Scientist: Which surface of the target does this nanobody cover? The target is an acylphosphatase from Gamasina.

Target sequence: MSRCFAKLWISALVVLSTTLWWNLDHLLDLDAMTLRACSFEVFGLVQGVFFRKYTQQEAVKLGVVGWIRNTARGTVEGEIQGPEDNYGDMKRWLETKGSPQSEIAKAIFSDERTIDKRDFESFDIRRTR

Starting nanobody: EVQLQASGGGLVQAGGSLRLSCAASGRTFNLLFMAWFRQAPGKEREFVTAIRLPGGYASYTDSVKGRFTISRDNAKNTVYLEMNSLKPEDTAVYYCATVLAGTEVDLRSPSSWQYWGQGTQVTVSS

Computed backbone of the complex, before any changes:
Amino acid sequence: MSRCFAKLWISALVVLSTTLWWNLDHLLDLDAMTLRACSFEVFGLVQGVFFRKYTQQEAVKLGVVGWIRNTARGTVEGEIQGPEDNYGDMKRWLETKGSPQSEIAKAIFSDERTIDKRDFESFDIRRTR
Amino acid sequence: EVQLQASGGGLVQAGGSLRLSCAASGRTFNLLFMAWFRQAPGKEREFVTAIRLPGGYASYTDSVKGRFTISRDNAKNTVYLEMNSLKPEDTAVYYCATVLAGTEVDLRSPSSWQYWGQGTQVTVSS
């Protein structure tokens, strides 16, 4: 009899504590679940210096999806989509950091919007247009 | 292919100025970067500066920022290095280099560069 009560009592405590942890974690992440999207273009020393590779690596790290490509005018362009906090971090990275040997003159973001779901499954490097 | 001709070196006193030139000839229609490297006696060849030929964006090693300026004349397929406030530690053989469009280059690595010019000696006396 005591072994059955101990198993039920331990199971109830585990369920209660994981449920409380799950609910608290969910509430704390509510604003982080808002999905944001934009198009971007980055000007500067951004072609031929692995910018697209490092952008893809940062996007994977941040859970941001979309695409990037070189343009004929010497810029890079693409789209980013992700949870608002990670989306914001990705925008800051595109504005100020880039690849180690890049030098960013400016970044332009357009069509900034809230979306219901991601339109991409990954962050892809596309061929130059 | 591509041939590079570096010129403009010489002897100058500390605080002085020199202007180097690197002229490209041959199949120059798709050059992406032109750069200057330098090699002091007993040292490895080191990156000084590069310019992206489309758009004219430049990168500099820290020790030359504010003193050296790279510029381009795409009509002549030539880049220039204006060297001001020269110091004895700038003494080196200066080499120009280039890469074609479509490559990714580690600017600081000499092995990333496809075509090299002959060196031009810069000597800065104290």

Colleague: It covers mainly the strand and loop running from Gly44 to Phe50, along with helical Arg52, Gly74 and the stretch from Gln101 to Ala105. All structures and binding outcomes here are computed predictions, with no experimental measurement behind them. Numbering is sequential along each chain, without an antibody scheme.

Scientist: What happens in the first trial, with Tyr57Asn and Ala58Gly in CDR2 and Leu107Ile and Arg108Ile in CDR3?

Colleague: Predicted binding is reduced, so the starting sequence remains the working design. Binder Tyr57 normally lies against target Gly44, Leu45 and Ala105, and binder Leu107 against target Val49 and Gln101. The variant cannot be placed reliably, and no single mutation can be blamed.

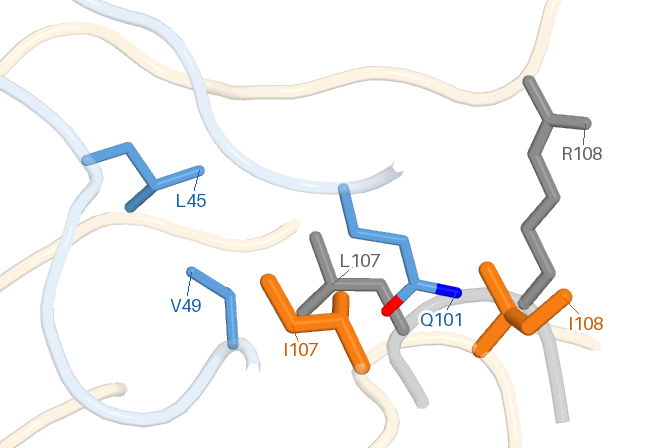
Leu107Ile and Arg108Ile near target Leu45, Val49 and Gln101, with old side chains gray, new ones orange and target residues blue. The close-ups each come from a single predicted structure, whose polar contacts are dashed; some don't hold up in repeat predictions, and the text doesn't count them.

Scientist: What about Arg52Val and Ser59Asn in CDR2, with Glu104Lys and Val105Ile in CDR3?

Colleague: This is a poorer predicted binder, with an uncertain pose. Binder Glu104 hydrogen-bonds to the backbone of target Val49 and Phe50 and forms a salt bridge with target Arg52. Lysine probably repels that arginine, though the other mutations may contribute.

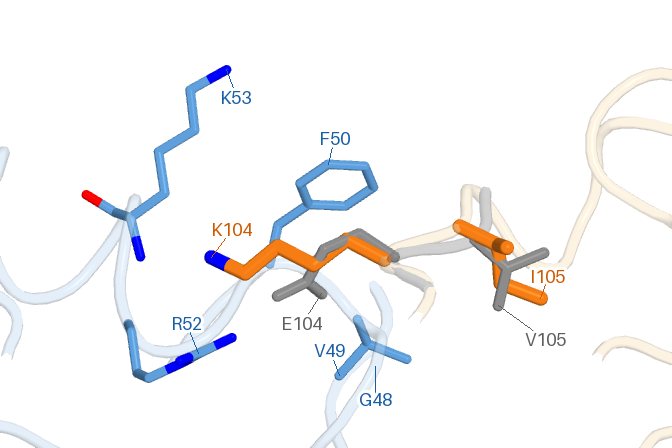
Glu104Lys and Val105Ile, overlaid on the earlier pose, near target Gly48, Phe50 and Arg52.

Scientist: And Phe33Arg in CDR1, with Tyr57Phe?

Colleague: The pair is predicted to weaken binding. Binder Phe33 covers target Leu45, Gly48 and Val49, a nonpolar patch likely to suit a charged arginine poorly. No dependable pose emerges, and losing the tyrosine hydroxyl could also matter.

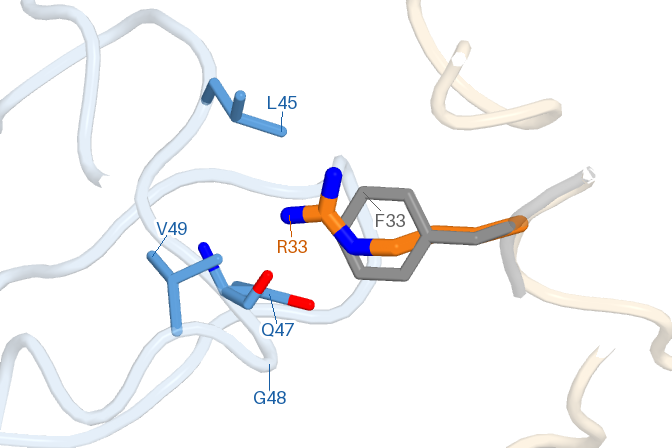
Phe33Arg, overlaid on the earlier pose, near target Leu45, Gly48 and Val49.

Scientist: What does Leu32Asp in CDR1 do alone?

Colleague: Predicted binding is greatly improved, and the mutation joins the working design. The leucine only grazes target Gly48, and the aspartate has no lasting contact. Elsewhere, binder Arg52 trades hydrogen bonds to the backbone of target Gly44 and Gly74 for one to Gln47, while binder Arg108 settles against target Gln101. The benefit may be indirect, since local contacts don't explain it.

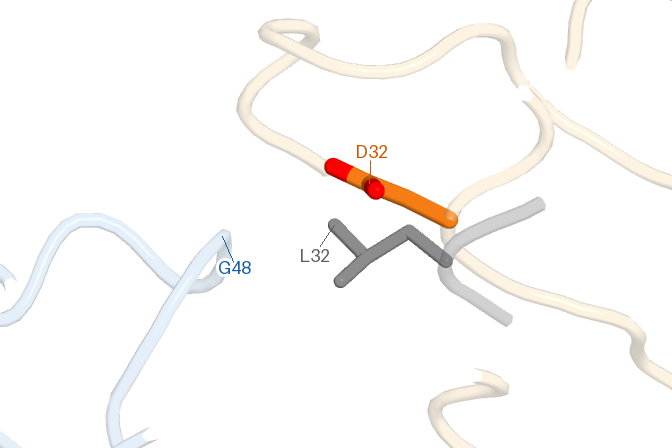
Leu32Asp beside target Gly48.

Scientist: How does the trial with Arg52Leu and Glu104Asp fare?

Colleague: It gives a much better predicted binder, and both mutations carry forward. Binder Leu52 gives up the hydrogen bond to target Gln47 but nestles against Leu45, Gln47 and Gly74, while binder Pro54 gains contact with target Arg73. Binder Asp104 keeps the salt bridge and now hydrogen-bonds to the target backbone at Gly48 as well as Val49 and Phe50. The shorter acid may fit this loop more closely, but the trial doesn't separate the two mutations.

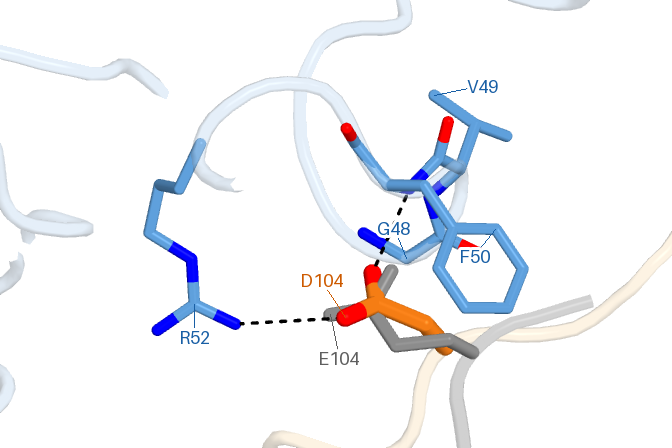
Glu104Asp with target Gly48, Val49, Phe50 and Arg52.

Scientist: What follows from Asp106His in CDR3?

Colleague: Predicted binding is reduced, so the aspartate stays. Histidine leans on target Phe50 but loses the aspartate's hydrogen bond to target Gln101, which suggests that the polar link is worth more.

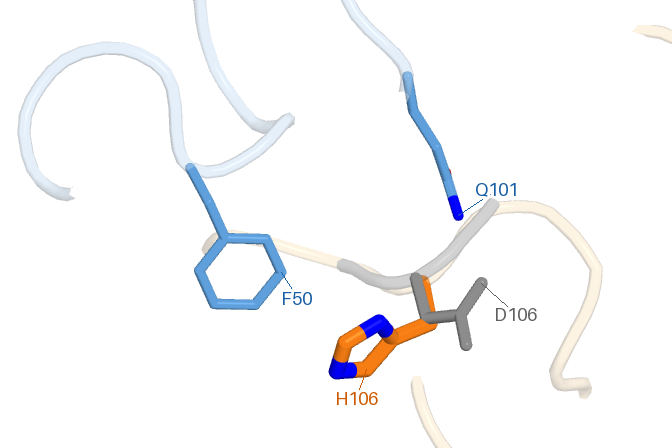
Asp106His with target Phe50 and Gln101.

Scientist: And Ser59Thr together with Leu107Phe?

Colleague: They are predicted to weaken binding sharply. Both residues keep their earlier contacts, including the hydrogen bond from binder position 59 to target Glu103, and both now reach target Leu45. Crowding there is possible, but the contacts don't explain the loss.

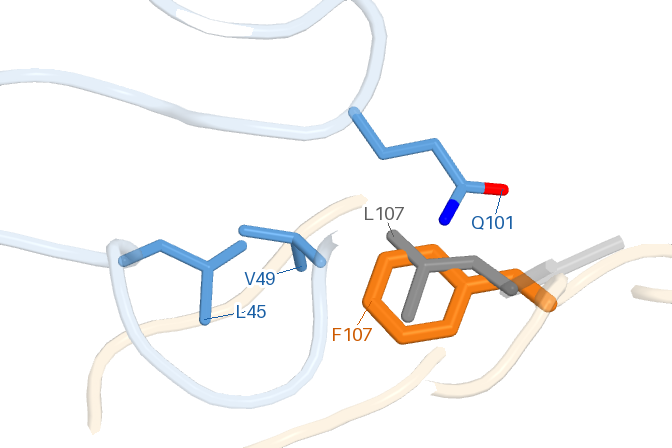
Leu107Phe with target Leu45, Val49 and Gln101.

Scientist: What about Leu52Tyr by itself?

Colleague: That makes a far poorer predicted binder. Tyrosine hydrogen-bonds to target Gln47 but loses leucine's contact with target Leu45. Binder Phe33 and Pro54 also part from target Val49 and Arg73, respectively, and binder Ser59 loses its bond to target Glu103. The large ring may push neighboring parts of the interface apart.

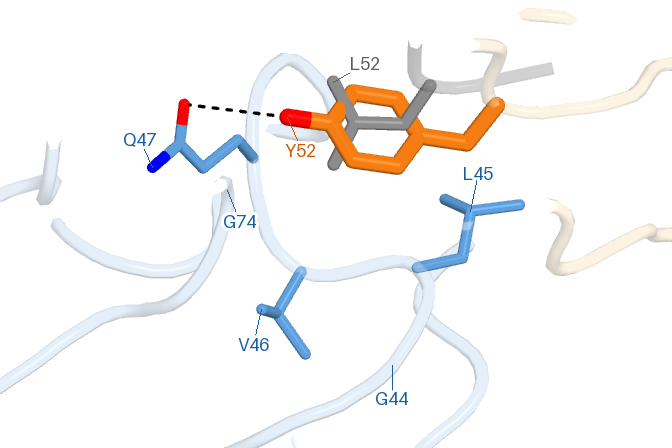
Leu52Tyr with target Leu45, Gln47 and Gly74.

Scientist: Suppose Leu52Lys, Tyr57Arg, Asp104Gly and Leu107Phe come together?

Colleague: Predicted binding falls steeply, leaving no trustworthy pose. Glycine removes the acid that grips the target loop, and positive charges replace two side chains resting on target Leu45. Either could hurt, as could the added bulk at binder position 107.

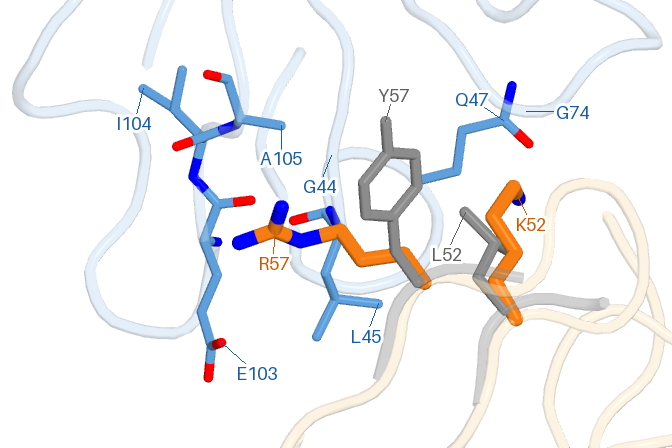
Tyr57Arg and Leu52Lys, overlaid on the earlier pose, near target Leu45, Gln47 and Glu103.

Scientist: What comes of Asp32Leu and Phe33Leu in CDR1, with Ala101Ser and Val105Ile in CDR3?

Colleague: The set is predicted to strengthen binding, and all four enter the working design. The restored binder Leu32 touches target Gln47, while binder Leu33 keeps contact with target Leu45 and Gly48 but loses Val49. Binder Ser101, like the alanine, has no stable contact, and binder Ile105 retains the backbone-to-backbone hydrogen bond with target Gly48. Binder Tyr57 also reaches target Phe43, and binder Ser59 rests against target Glu103. No one mutation earns the credit, but Asp32 is evidently dispensable in this setting.

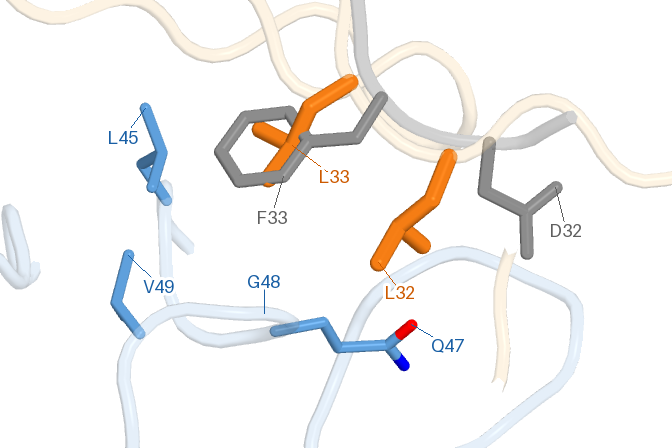
Phe33Leu and Asp32Leu with target Leu45, Gln47, Gly48 and Val49.

Scientist: How do Leu33Ile and Leu52Phe compare with that?

Colleague: Predicted binding is greatly reduced. Binder Ile33 loses target Leu45 and only brushes Gln47 and Gly48. Binder Phe52 adds contact with target Gly44, yet the contacts with target Arg73 and Phe43 and the hydrogen bond to Glu103 disappear. The resemblance to Leu52Tyr suggests that a ring fits poorly here, though isoleucine's different branching may also matter.

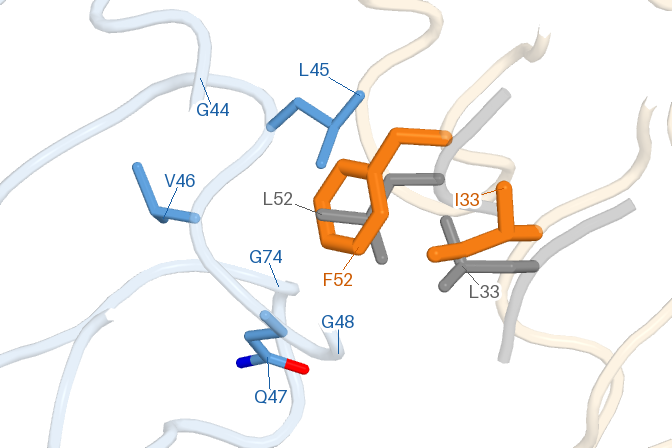
Leu52Phe and Leu33Ile with target Gly44, Leu45, Gln47 and Gly48.

Scientist: And Leu52Asn, Pro54Ser and Ser59Ala in CDR2, plus Asp104Phe?

Colleague: The result is a much poorer predicted binder that cannot be positioned with confidence. Phenylalanine cannot supply the aspartate's salt bridge or side-chain hydrogen bonds, and alanine lacks serine's hydroxyl for target Glu103. Nonpolar contact around target Gly74 probably suffers too.

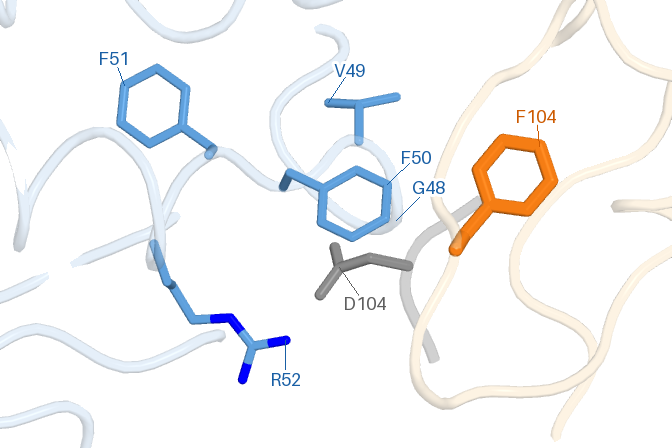
Asp104Phe, overlaid on the earlier pose, near target Gly48 to Arg52.

Scientist: What does Asp104Arg do on its own?

Colleague: It is predicted to weaken binding severely, and the pose is again unresolved. Here the loss belongs to one position. A long, positive side chain probably cannot replace aspartate against the loop backbone, and it would face the like charge of target Arg52.

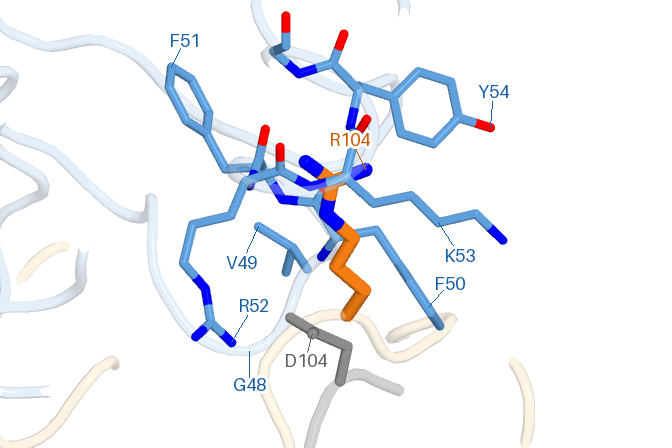
Asp104Arg, overlaid on the earlier pose, near target Gly48 to Thr55.

Scientist: What about Gly55Glu in CDR2?

Colleague: Predicted binding is reduced. Glutamate lies against target Arg73, which glycine scarcely reaches, but binder Pro54 loses that same arginine and binder Leu52 loses target Gln47 and Gly74. Although an acid beside an arginine looks attractive, adding a side chain may shift CDR2.

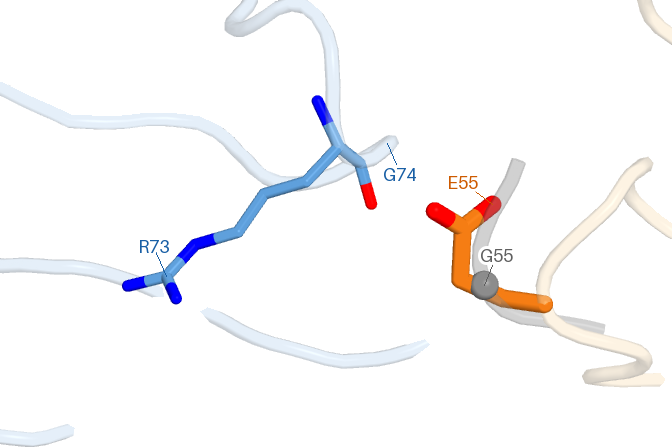
Gly55Glu with target Arg73 and Gly74.

Scientist: And the trial pairing Asp104Tyr with Arg108Tyr?

Colleague: It yields a far poorer predicted binder. Binder Tyr104 hydrogen-bonds to target Arg52 but loses the salt bridge and the bonds to the loop backbone. Binder Leu33 and Leu52 both leave target Leu45. Closer contact between binder Tyr108 and target Gln101, and a new bond from binder Tyr57 to target Glu103, apparently cannot compensate.

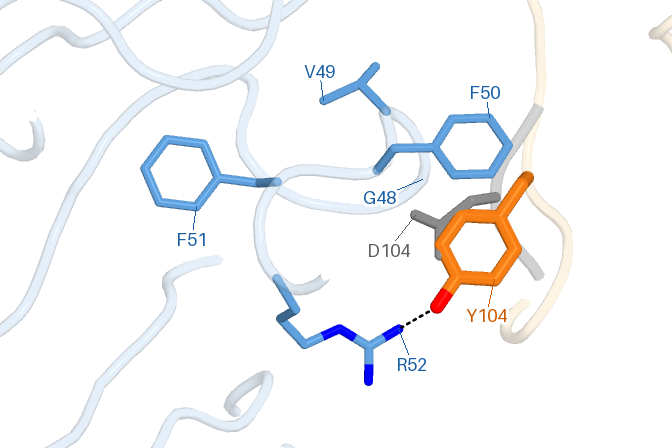
Asp104Tyr with target Gly48 to Arg52.

Scientist: Which design comes out best overall?

Colleague: The working design carrying Phe33Leu, Arg52Leu, Ala101Ser, Glu104Asp and Val105Ile, with position 32 back to leucine. Its predicted binding is far better than the starting nanobody's, and its interface is modelled with confidence.

Final sequence: EVQLQASGGGLVQAGGSLRLSCAASGRTFNLLLMAWFRQAPGKEREFVTAILLPGGYASYTDSVKGRFTISRDNAKNTVYLEMNSLKPEDTAVYYCATVLSGTDIDLRSPSSWQYWGQGTQVTVSS

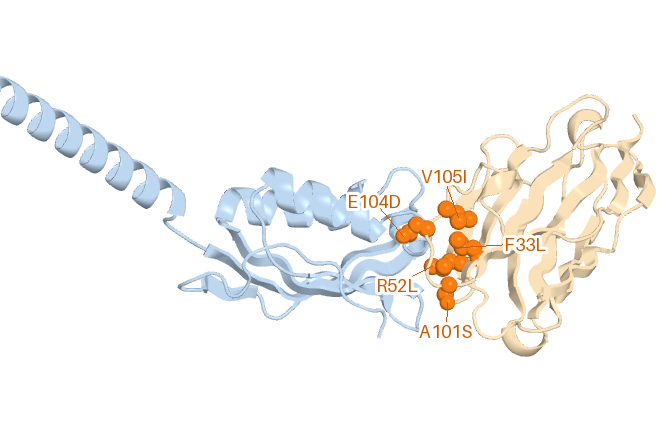
The final complex, with the target pale blue, the binder pale orange and side chains that differ from the start as orange spheres.

Scientist: So what does this target want from a binder?

Colleague: Most clearly, the predictions favor an acid at binder position 104, where aspartate meets both the backbone of target Gly48 to Phe50 and the charge of target Arg52. Around target Leu45 and Val49, they favor leucines at binder positions 33, 52 and 107, flanked by Tyr57, although much of that evidence comes from combined mutations. Binder Ser59 and Asp106 add hydrogen bonds to target Glu103 and Gln101, binder Pro54 covers target Arg73 and Gly74, and the backbone of binder position 105 pairs with target Gly48.

On the binder, the predictions argue against a positive or aromatic residue at 104, a ring at 52, histidine at 106 and glutamate at 55. They also show that a new contact can come with weaker predicted binding, so each mutation should be judged by what the whole interface keeps.